# Nanobody design against a Nif11-like leader peptide protein from Polyangium: an interface review

The target is a natural-product precursor of the Nif11-like leader peptide family from the bacterium Polyangium; the sequence below may be only one domain of it. In such precursors, the leader region helps guide the enzymes that modify the peptide. The binder is a nanobody of 122 residues, numbered sequentially along the chain. All structures here are computed models, and every verdict on binding is a prediction from a score of the modelled interface, not a measurement.

Target sequence: MSKKSVEELIGRALTDVEFRKKLLAAPEATLTAEGYEAGPEVIEAIKSANPDEVNAMAQGLESQMAQRKAAS

Starting nanobody: QVQLQESGGGLVQAGGSLRLSCAVSGSTLLPLIDDWYRQAPGKQRELVASLFFNGNTIYADSVKGRFTITRDNAKNTVYLQMNSLKPEDTAVYYCHATYLLIGGGLGIYDYWGQGTQVTVSS

Computed backbone of the complex, before any changes:
Amino acid sequence: MSKKSVEELIGRALTDVEFRKKLLAAPEATLTAEGYEAGPEVIEAIKSANPDEVNAMAQGLESQMAQRKAAS
Amino acid sequence: QVQLQESGGGLVQAGGSLRLSCAVSGSTLLPLIDDWYRQAPGKQRELVASLFFNGNTIYADSVKGRFTITRDNAKNTVYLQMNSLKPEDTAVYYCHATYLLIGGGLGIYDYWGQGTQVTVSS
Repeated sequence: MSKKSVEELIGRALTDVEFRKKLLAAPEATLTAEGYEAGPEVIEAIKSANPDEVNAMAQGLESQMAQRKAAS
Repeated sequence: QVQLQESGGGLVQAGGSLRLSCAVSGSTLLPLIDDWYRQAPGKQRELVASLFFNGNTIYADSVKGRFTITRDNAKNTVYLQMNSLKPEDTAVYYCHATYLLIGGGLGIYDYWGQGTQVTVSS
């Protein structure tokens, strides 16, 4: 069974609200249960993240993606 | 310090092909959005192609079917394959990227390349 990448983890955390909530609340347990492998730097960043700042980042990313769709 | 550098521009005859590269250097964590923009003389800069972290792509109508954006994660390099080139494709092409960075705090940051000239002769 292959582990899911850090890229998949971060993308899901920024676009899936329910996964993001679980990840921020219990980072290591969520990573293990969902089959992700993340290095210590990423794990510590998740543990120390401010949830309001992460939510704002996610909203900004969604806005930027929508802008590209509208511009095409 | 994250830096983007385009290469692969030049002079090509109509109907020809070019592949642009955008190499990323410096400390980064994850590319979230990769873009190519272009700006022709006397015109506004326009979006040419985007590649999202989930693999989805967007193309301007004027280039659909002719241009393809891809990313090589191992090389941290984004490409724009341009086929069936037309004189109206003449422009300075800019790569742009949105990255997730870790370091003094988690953040999403935007970076621009310096541009590479593409000239398509009739």

The site is mostly helical. Target residues V6, I10, L14, V42, A45, M57, L61 and M65 offer a greasy surface, while E7, E41, Q64, R68 and K69 add charge and polarity around it. In the starting model, binder L30, L32 and L100 lay against the stretch from E7 to L14, and I102 met E41, V42 and A45. L106 and I108 touched M57. I33 covered L61, Q64, M65 and R68, with F52 and F53 beside it, and binder D35 formed a salt bridge with target R68. Each mutant below is compared with the parent, meaning the best design at that point.

## S50T/I108V

This mutant paired S50T in CDR2 with I108V in CDR3. Bottom line on S50T/I108V: much poorer predicted binding. In the parent, S50 touched target R68 and I108 touched target M57. The mutant's model did not settle into a trustworthy arrangement, so no contacts can be read for T50 or V108. Both replacements are small changes in size, and the pair does not show which one did the damage. The starting design remained the parent.

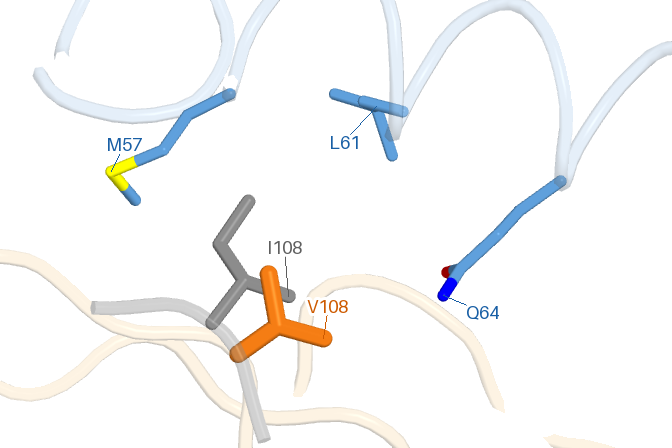
Close-up of I108V with target residues M57, L61 and Q64; the old side chain is gray, the new one orange and the target blue. Throughout, dashed lines are the polar contacts of just the one model drawn; some don't hold up in repeat predictions, and the text doesn't count them.

## L30V

L30V shortened a greasy CDR1 side chain. In the model, it rendered the binder no more or less sticky toward the target. L30 had rested on target E7 and I10; V30 kept both and added V6. Nearby, binder P31 met E7, N73 formed a hydrogen bond with E7, and D110 formed one with Q64. The likely reason for the tie is that valine, though smaller, is still greasy enough for this patch. The extra contacts brought no predicted gain, and the parent was unchanged.

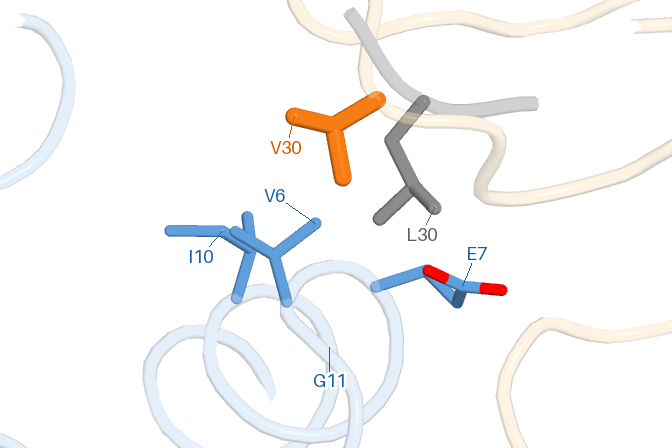
Close-up of L30V with target residues V6, E7, I10 and G11.

## L30V/L100V

This mutant combined L30V in CDR1 with L100V in CDR3. Following L30V/L100V, the binder was predicted to bind the target more strongly. V30 again touched V6, E7 and I10. L100 had touched only I10, whereas V100 reached both I10 and M57. Binder L32 exchanged L14 for I10, P31 gained E7, and H96 gained a hydrogen bond to R68. Since L30V alone had been neutral, the gain appears to need L100V, either by itself or together with V30. Both replacements were carried forward into the new parent.

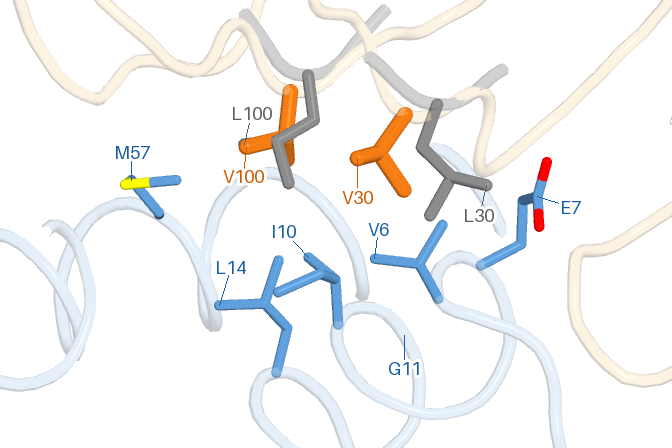
Close-up of L30V and L100V with target residues V6, E7, I10, G11, L14 and M57.

## F52H/I58M

Two CDR2 residues changed here: F52H and I58M. F52H/I58M vs. the parent, on predicted binding: advantage to the parent. F52 had covered target M65 and R68; H52 kept M65 but lost R68. M58 held the same neighbours as I58, namely R68, K69 and S72. The visible loss is therefore at position 52, where histidine's smaller, more polar ring may cover the target less well. The two were not tested apart, so M58 cannot be cleared. The parent stood.

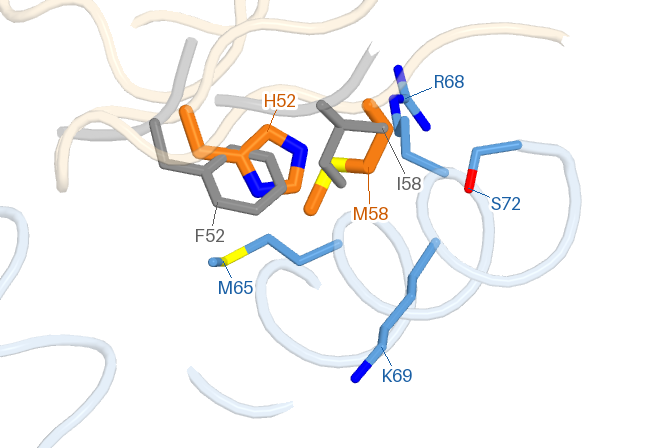
Close-up of F52H and I58M with target residues M65, R68, K69 and S72.

## F53Q

F53Q replaced an aromatic CDR2 side chain with a polar one. Bottom line on F53Q: poorer predicted binding. F53 had rested on target E7, G11, T15 and M65, while Q53 only grazed E7, E8 and G11. The neighbourhood shifted too. Binder V30 lost V6, E7 and I10 altogether, while L29 picked up E7, L32 picked up G11 and V100 picked up L14. The cost may lie partly in V30 losing its greasy partners, rather than in glutamine alone. The parent kept F53.

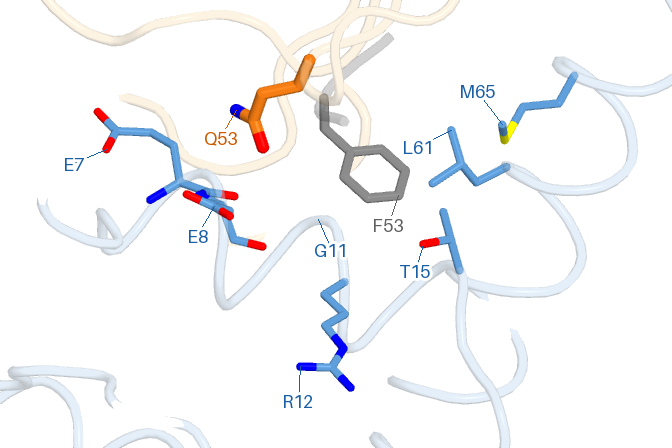
Close-up of F53Q with target residues E7, E8, G11, R12, T15, L61 and M65.

## I33L/L106A

I33L in CDR1 was joined by L106A in CDR3. In the model, this pair rendered the binder less sticky toward the target. I33 had covered L61, Q64, M65 and R68; L33 kept Q64 and R68 but lost the two greasy residues. L106 had touched M57, and A106 held no steady contact, probably because alanine is too short to reach. Both positions lost ground, and their shares cannot be separated. The parent was unchanged.

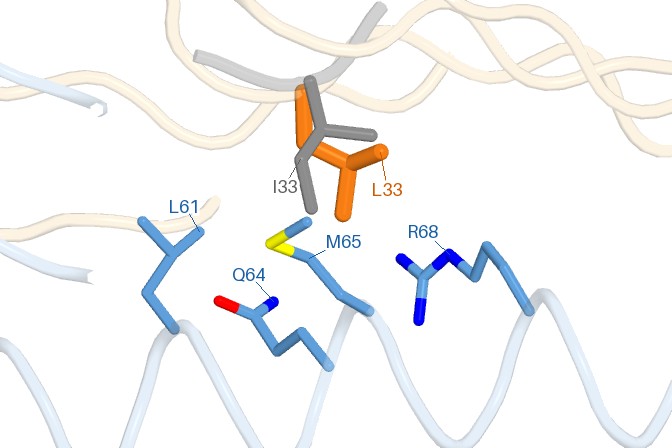
Close-up of I33L with target residues L61, Q64, M65 and R68.

## S50W

S50W put the largest natural side chain in place of a small CDR2 serine. Following S50W, the binder was predicted to bind the target far more weakly. S50 had sat against target R68. With W50, the model gave no dependable placement of the binder, so its new contacts cannot be described. The likely reason is size: tryptophan may need more room than this spot offers. As a lone replacement, it carries the whole predicted penalty. The parent kept S50.

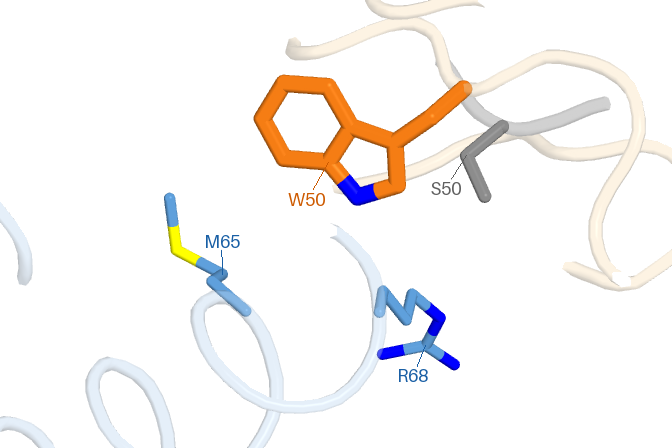
Close-up of S50W with target residues M65 and R68.

## V30I/I33N

Both replacements were in CDR1: V30I, between two greasy residues, and I33N, from greasy to polar. V30I/I33N vs. the parent, on predicted binding: large advantage to the parent. I30 kept V6, E7 and I10. N33 held R68, now with a hydrogen bond, but lost L61, Q64 and M65. Binder F53 also lost M65, and D110 lost its hydrogen bond to Q64, though D35 gained packing against R68. Polar asparagine is probably a poor partner for L61 and M65. That points to N33, without proving I30 harmless. The parent stood.

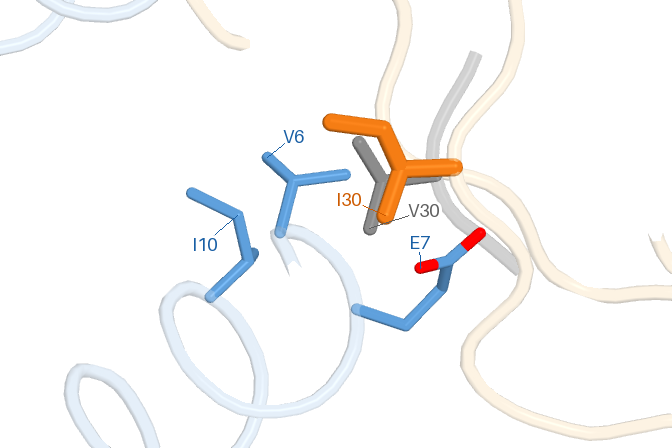
Close-up of V30I with target residues V6, E7 and I10.

## L106M

L106M swapped one greasy CDR3 side chain for a longer, more flexible one. Bottom line on L106M: predicted binding unaffected. L106 had touched target M57, and M106 touched both M57 and A45. Methionine seems to suit this greasy spot about as well as leucine, but the added contact earned no predicted advantage. The parent kept L106.

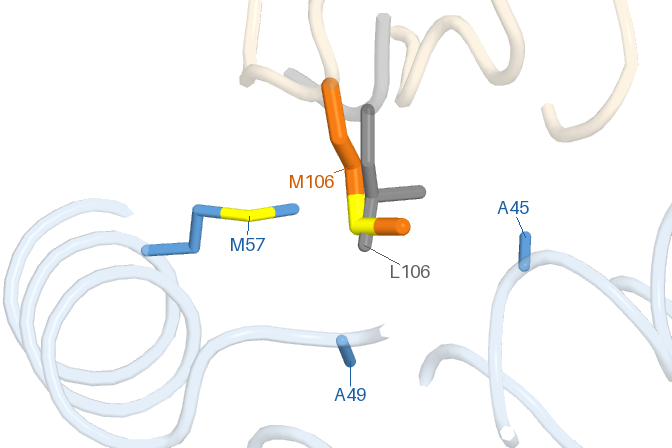
Close-up of L106M with target residues A45, A49 and M57.

## T98I/I108M

This mutant changed CDR3 twice, with T98I and I108M. In the model, the pair rendered the binder stickier toward the target. T98 had only grazed Q64 and R68, whereas I98 sat firmly against Q64. I108 had touched M57 and L61; M108 kept both and added G60. Hydrogen bonds from binder H96 to R68 and from D110 to Q64 disappeared. The broader greasy contact may have outweighed those losses, though the share of each replacement is unknown. Both were carried forward into the new parent.

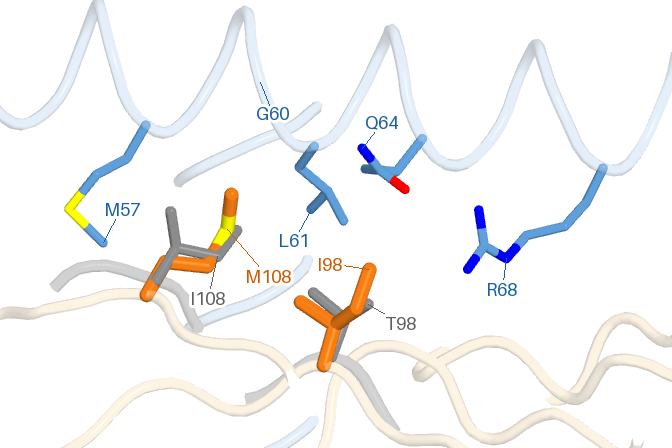
Close-up of T98I and I108M with target residues M57, G60, L61, Q64 and R68.

## F52E/I102H

F52E in CDR2 was paired with I102H in CDR3. Following F52E/I102H, the binder was predicted to bind the target more weakly. E52 kept M65 but lost R68, and no salt bridge appeared despite the opposite charges. I102 had touched E41, while H102 held nothing steadily. Binder V30 lost V6 and I10, and I33 lost Q64. In return, L32 gained E7 and G11, and L47 gained A71. Trading greasy side chains for polar or charged ones probably weakened the fit, but the pair hides which trade mattered more. The parent was unchanged.

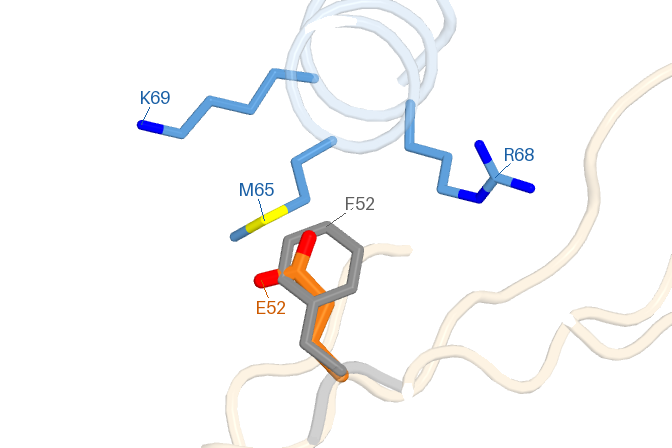
Close-up of F52E with target residues M65, R68 and K69.

## I33F/F52R

I33F enlarged a CDR1 side chain, and F52R placed a positive charge in CDR2. I33F/F52R vs. the parent, on predicted binding: large advantage to the parent. F33 kept all four of I33's partners: L61, Q64, M65 and R68. R52 kept M65 but lost R68. Around them, F53 lost T15 and M65, and I58 lost K69, while L47 gained A71 and S50 gained a hydrogen bond to R68. Arginine's charge may be unwelcome so near target R68 and K69. The contacts reveal no clear cost for F33, but it was not tested alone. The parent stood.

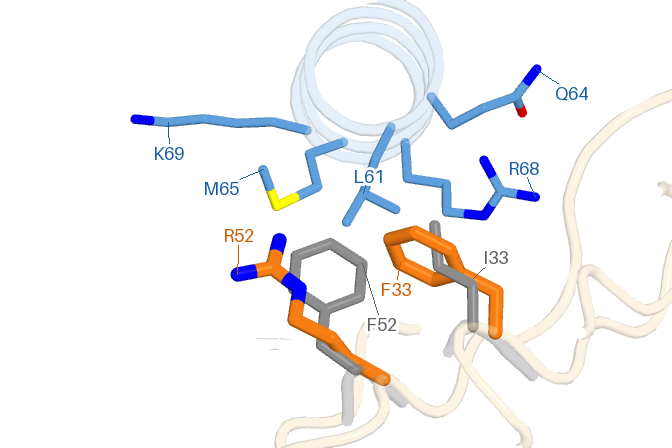
Close-up of I33F and F52R with target residues L61, Q64, M65, R68 and K69.

## I33E/G107W

I33E put a negative charge in CDR1, and G107W put a large aromatic ring in CDR3. Bottom line on I33E/G107W: much poorer predicted binding. E33 formed a salt bridge with R68 but lost L61, Q64 and M65. W107 merely skimmed M57, as G107 had, and binder Y37 gained a hydrogen bond to R68. The new charge pairing probably could not make up for the lost greasy contact, although W107 may have contributed. The parent was unchanged.

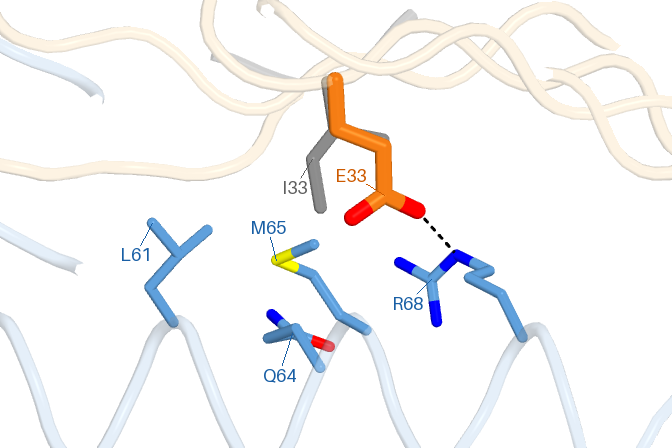
Close-up of I33E with target residues L61, Q64, M65 and R68.

## F53Q, revisited

F53Q was tried again, now in the parent carrying V30, I98, V100 and M108. In the model, it rendered the binder stickier toward the target. F53 had touched G11, T15 and M65, and Q53 kept only G11. This time V30 lost V6 but held E7 and I10, and L32 gained L14. The reversal suggests that the value of glutamine here depends on its surroundings. The contacts alone do not explain why fewer of them scored better. Q53 was carried forward into the new parent.

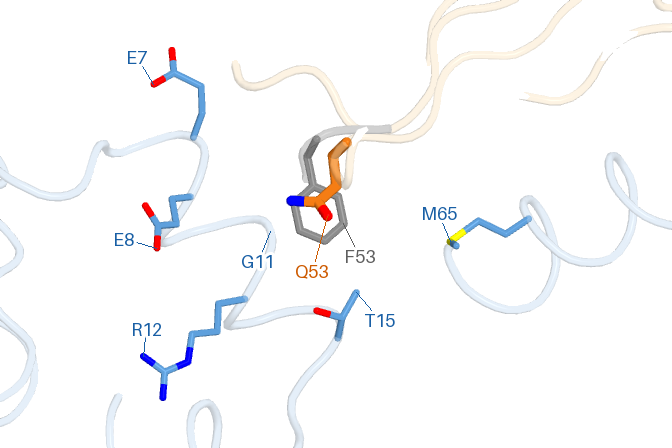
Close-up of F53Q with target residues E7, E8, G11, R12, T15 and M65.

## I102L/G107R

I102L and G107R both fell in CDR3. Following I102L/G107R, the binder was predicted to bind the target more weakly. I102 had rested on E41 and V42, while L102 only skimmed V6, E41 and V42. R107 stayed at the edge of M57, much as G107 had, and binder M108 lost G60 and L61. Leucine matches isoleucine in size but not in branching, so shape may matter at 102. The effect of R107 remains unresolved. The parent was unchanged.

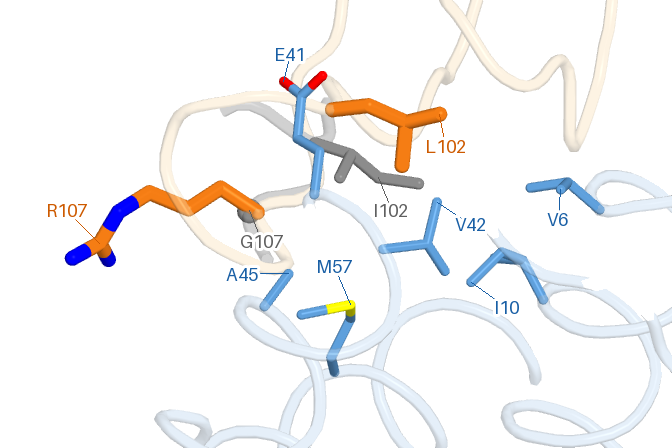
Close-up of I102L and G107R with target residues V6, I10, E41, V42, A45 and M57.

## V30H/S50W

V30H in CDR1 was combined with S50W in CDR2. V30H/S50W vs. the parent, on predicted binding: large advantage to the parent. H30 touched E7, with a hydrogen bond from its backbone, but lost I10. W50 met M65 as well as R68. Binder F52 gained T15, but L32 lost L14, and I33 lost Q64 and M65. W50's bulk may have disturbed its neighbours; S50W alone had already been predicted far worse, so H30's own effect is unclear. The parent stood.

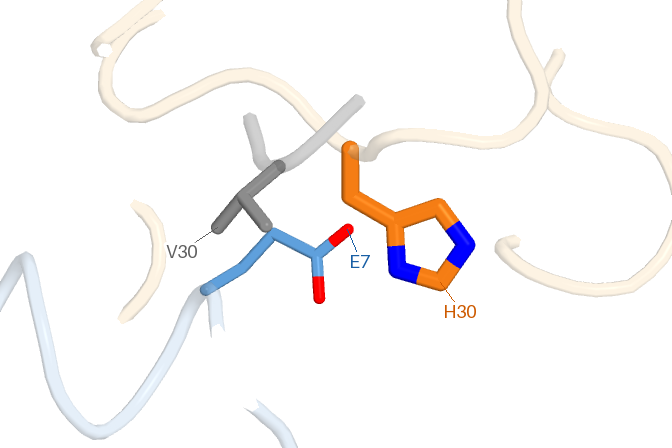
Close-up of V30H with target residue E7, the old binder laid onto the new pose.

## T28L/L106I

T28L added a greasy side chain in CDR1, and L106I reshaped one in CDR3. Bottom line on T28L/L106I: predicted binding unaffected. T28 had skimmed E41, and L28 settled against it, while binder I102 lost that same residue. L106 had touched A45; I106 touched A45, I46 and M57. The gain and loss at E41 may partly cancel, but the contacts do not fully explain the tie. Neither replacement was carried forward.

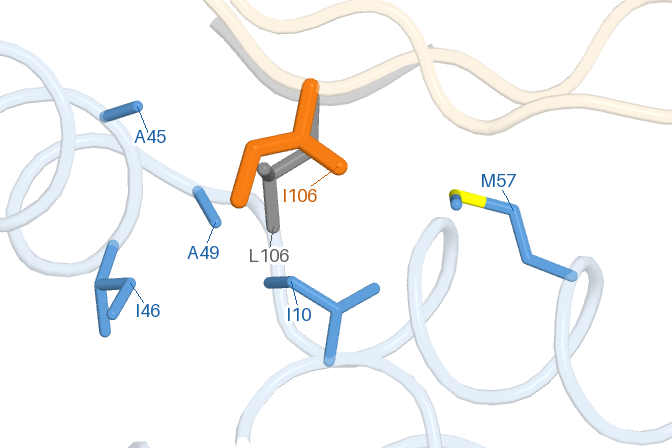
Close-up of L106I with target residues I10, A45, I46, A49 and M57.

## The final design

The best design overall carries L30V, F53Q, T98I, L100V and I108M. It is predicted to bind far better than the starting nanobody, with a confidently modelled interface. Whether it binds in reality is unknown.

Final nanobody: QVQLQESGGGLVQAGGSLRLSCAVSGSTLVPLIDDWYRQAPGKQRELVASLFQNGNTIYADSVKGRFTITRDNAKNTVYLQMNSLKPEDTAVYYCHAIYVLIGGGLGMYDYWGQGTQVTVSS

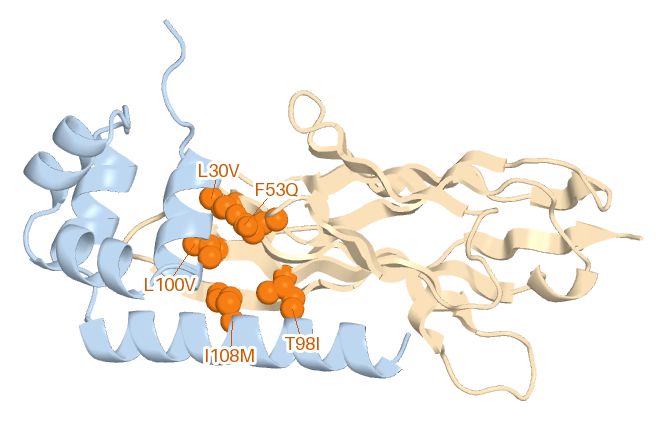
The whole final complex, with the target pale blue, the binder pale orange and the side chains that differ from the start as orange spheres.

## What this target wants from a binder

The predictions favor a greasy core with a few well-placed polar partners. Binder I33 is central, covering target L61, Q64, M65 and R68. Leucine, asparagine, phenylalanine and glutamate there all came with predicted losses, though always alongside a second replacement. Keeping isoleucine is the safest reading, and a new bond to R68 did not rescue the polar versions.

At position 50, keep serine. Tryptophan alone was predicted to be very costly, and threonine appeared in another poor pair. At 52, keep phenylalanine over M65 and R68: histidine, glutamate and arginine all lost R68, each in a losing pair. D35 should stay as the salt-bridge partner of R68.

Along E7 and I10, valine at 30 and 100 is favored, with the gain appearing only once V100 was present. Near M57, G60, L61 and Q64, M108 and I98 are favored as a pair. Position 106 accepts leucine or methionine, and isoleucine was neutral alongside L28; alanine is probably too short. At 102, isoleucine against E41 and V42 remains the best-supported choice.

Position 53 calls for caution. Glutamine was predicted to hurt in one parent and help in a later one, so it should be retested whenever its neighbours change. More broadly, avoid burying charge or polarity against L61 and M65, avoid bulk at 50, and do not assume that more contacts mean stronger predicted binding.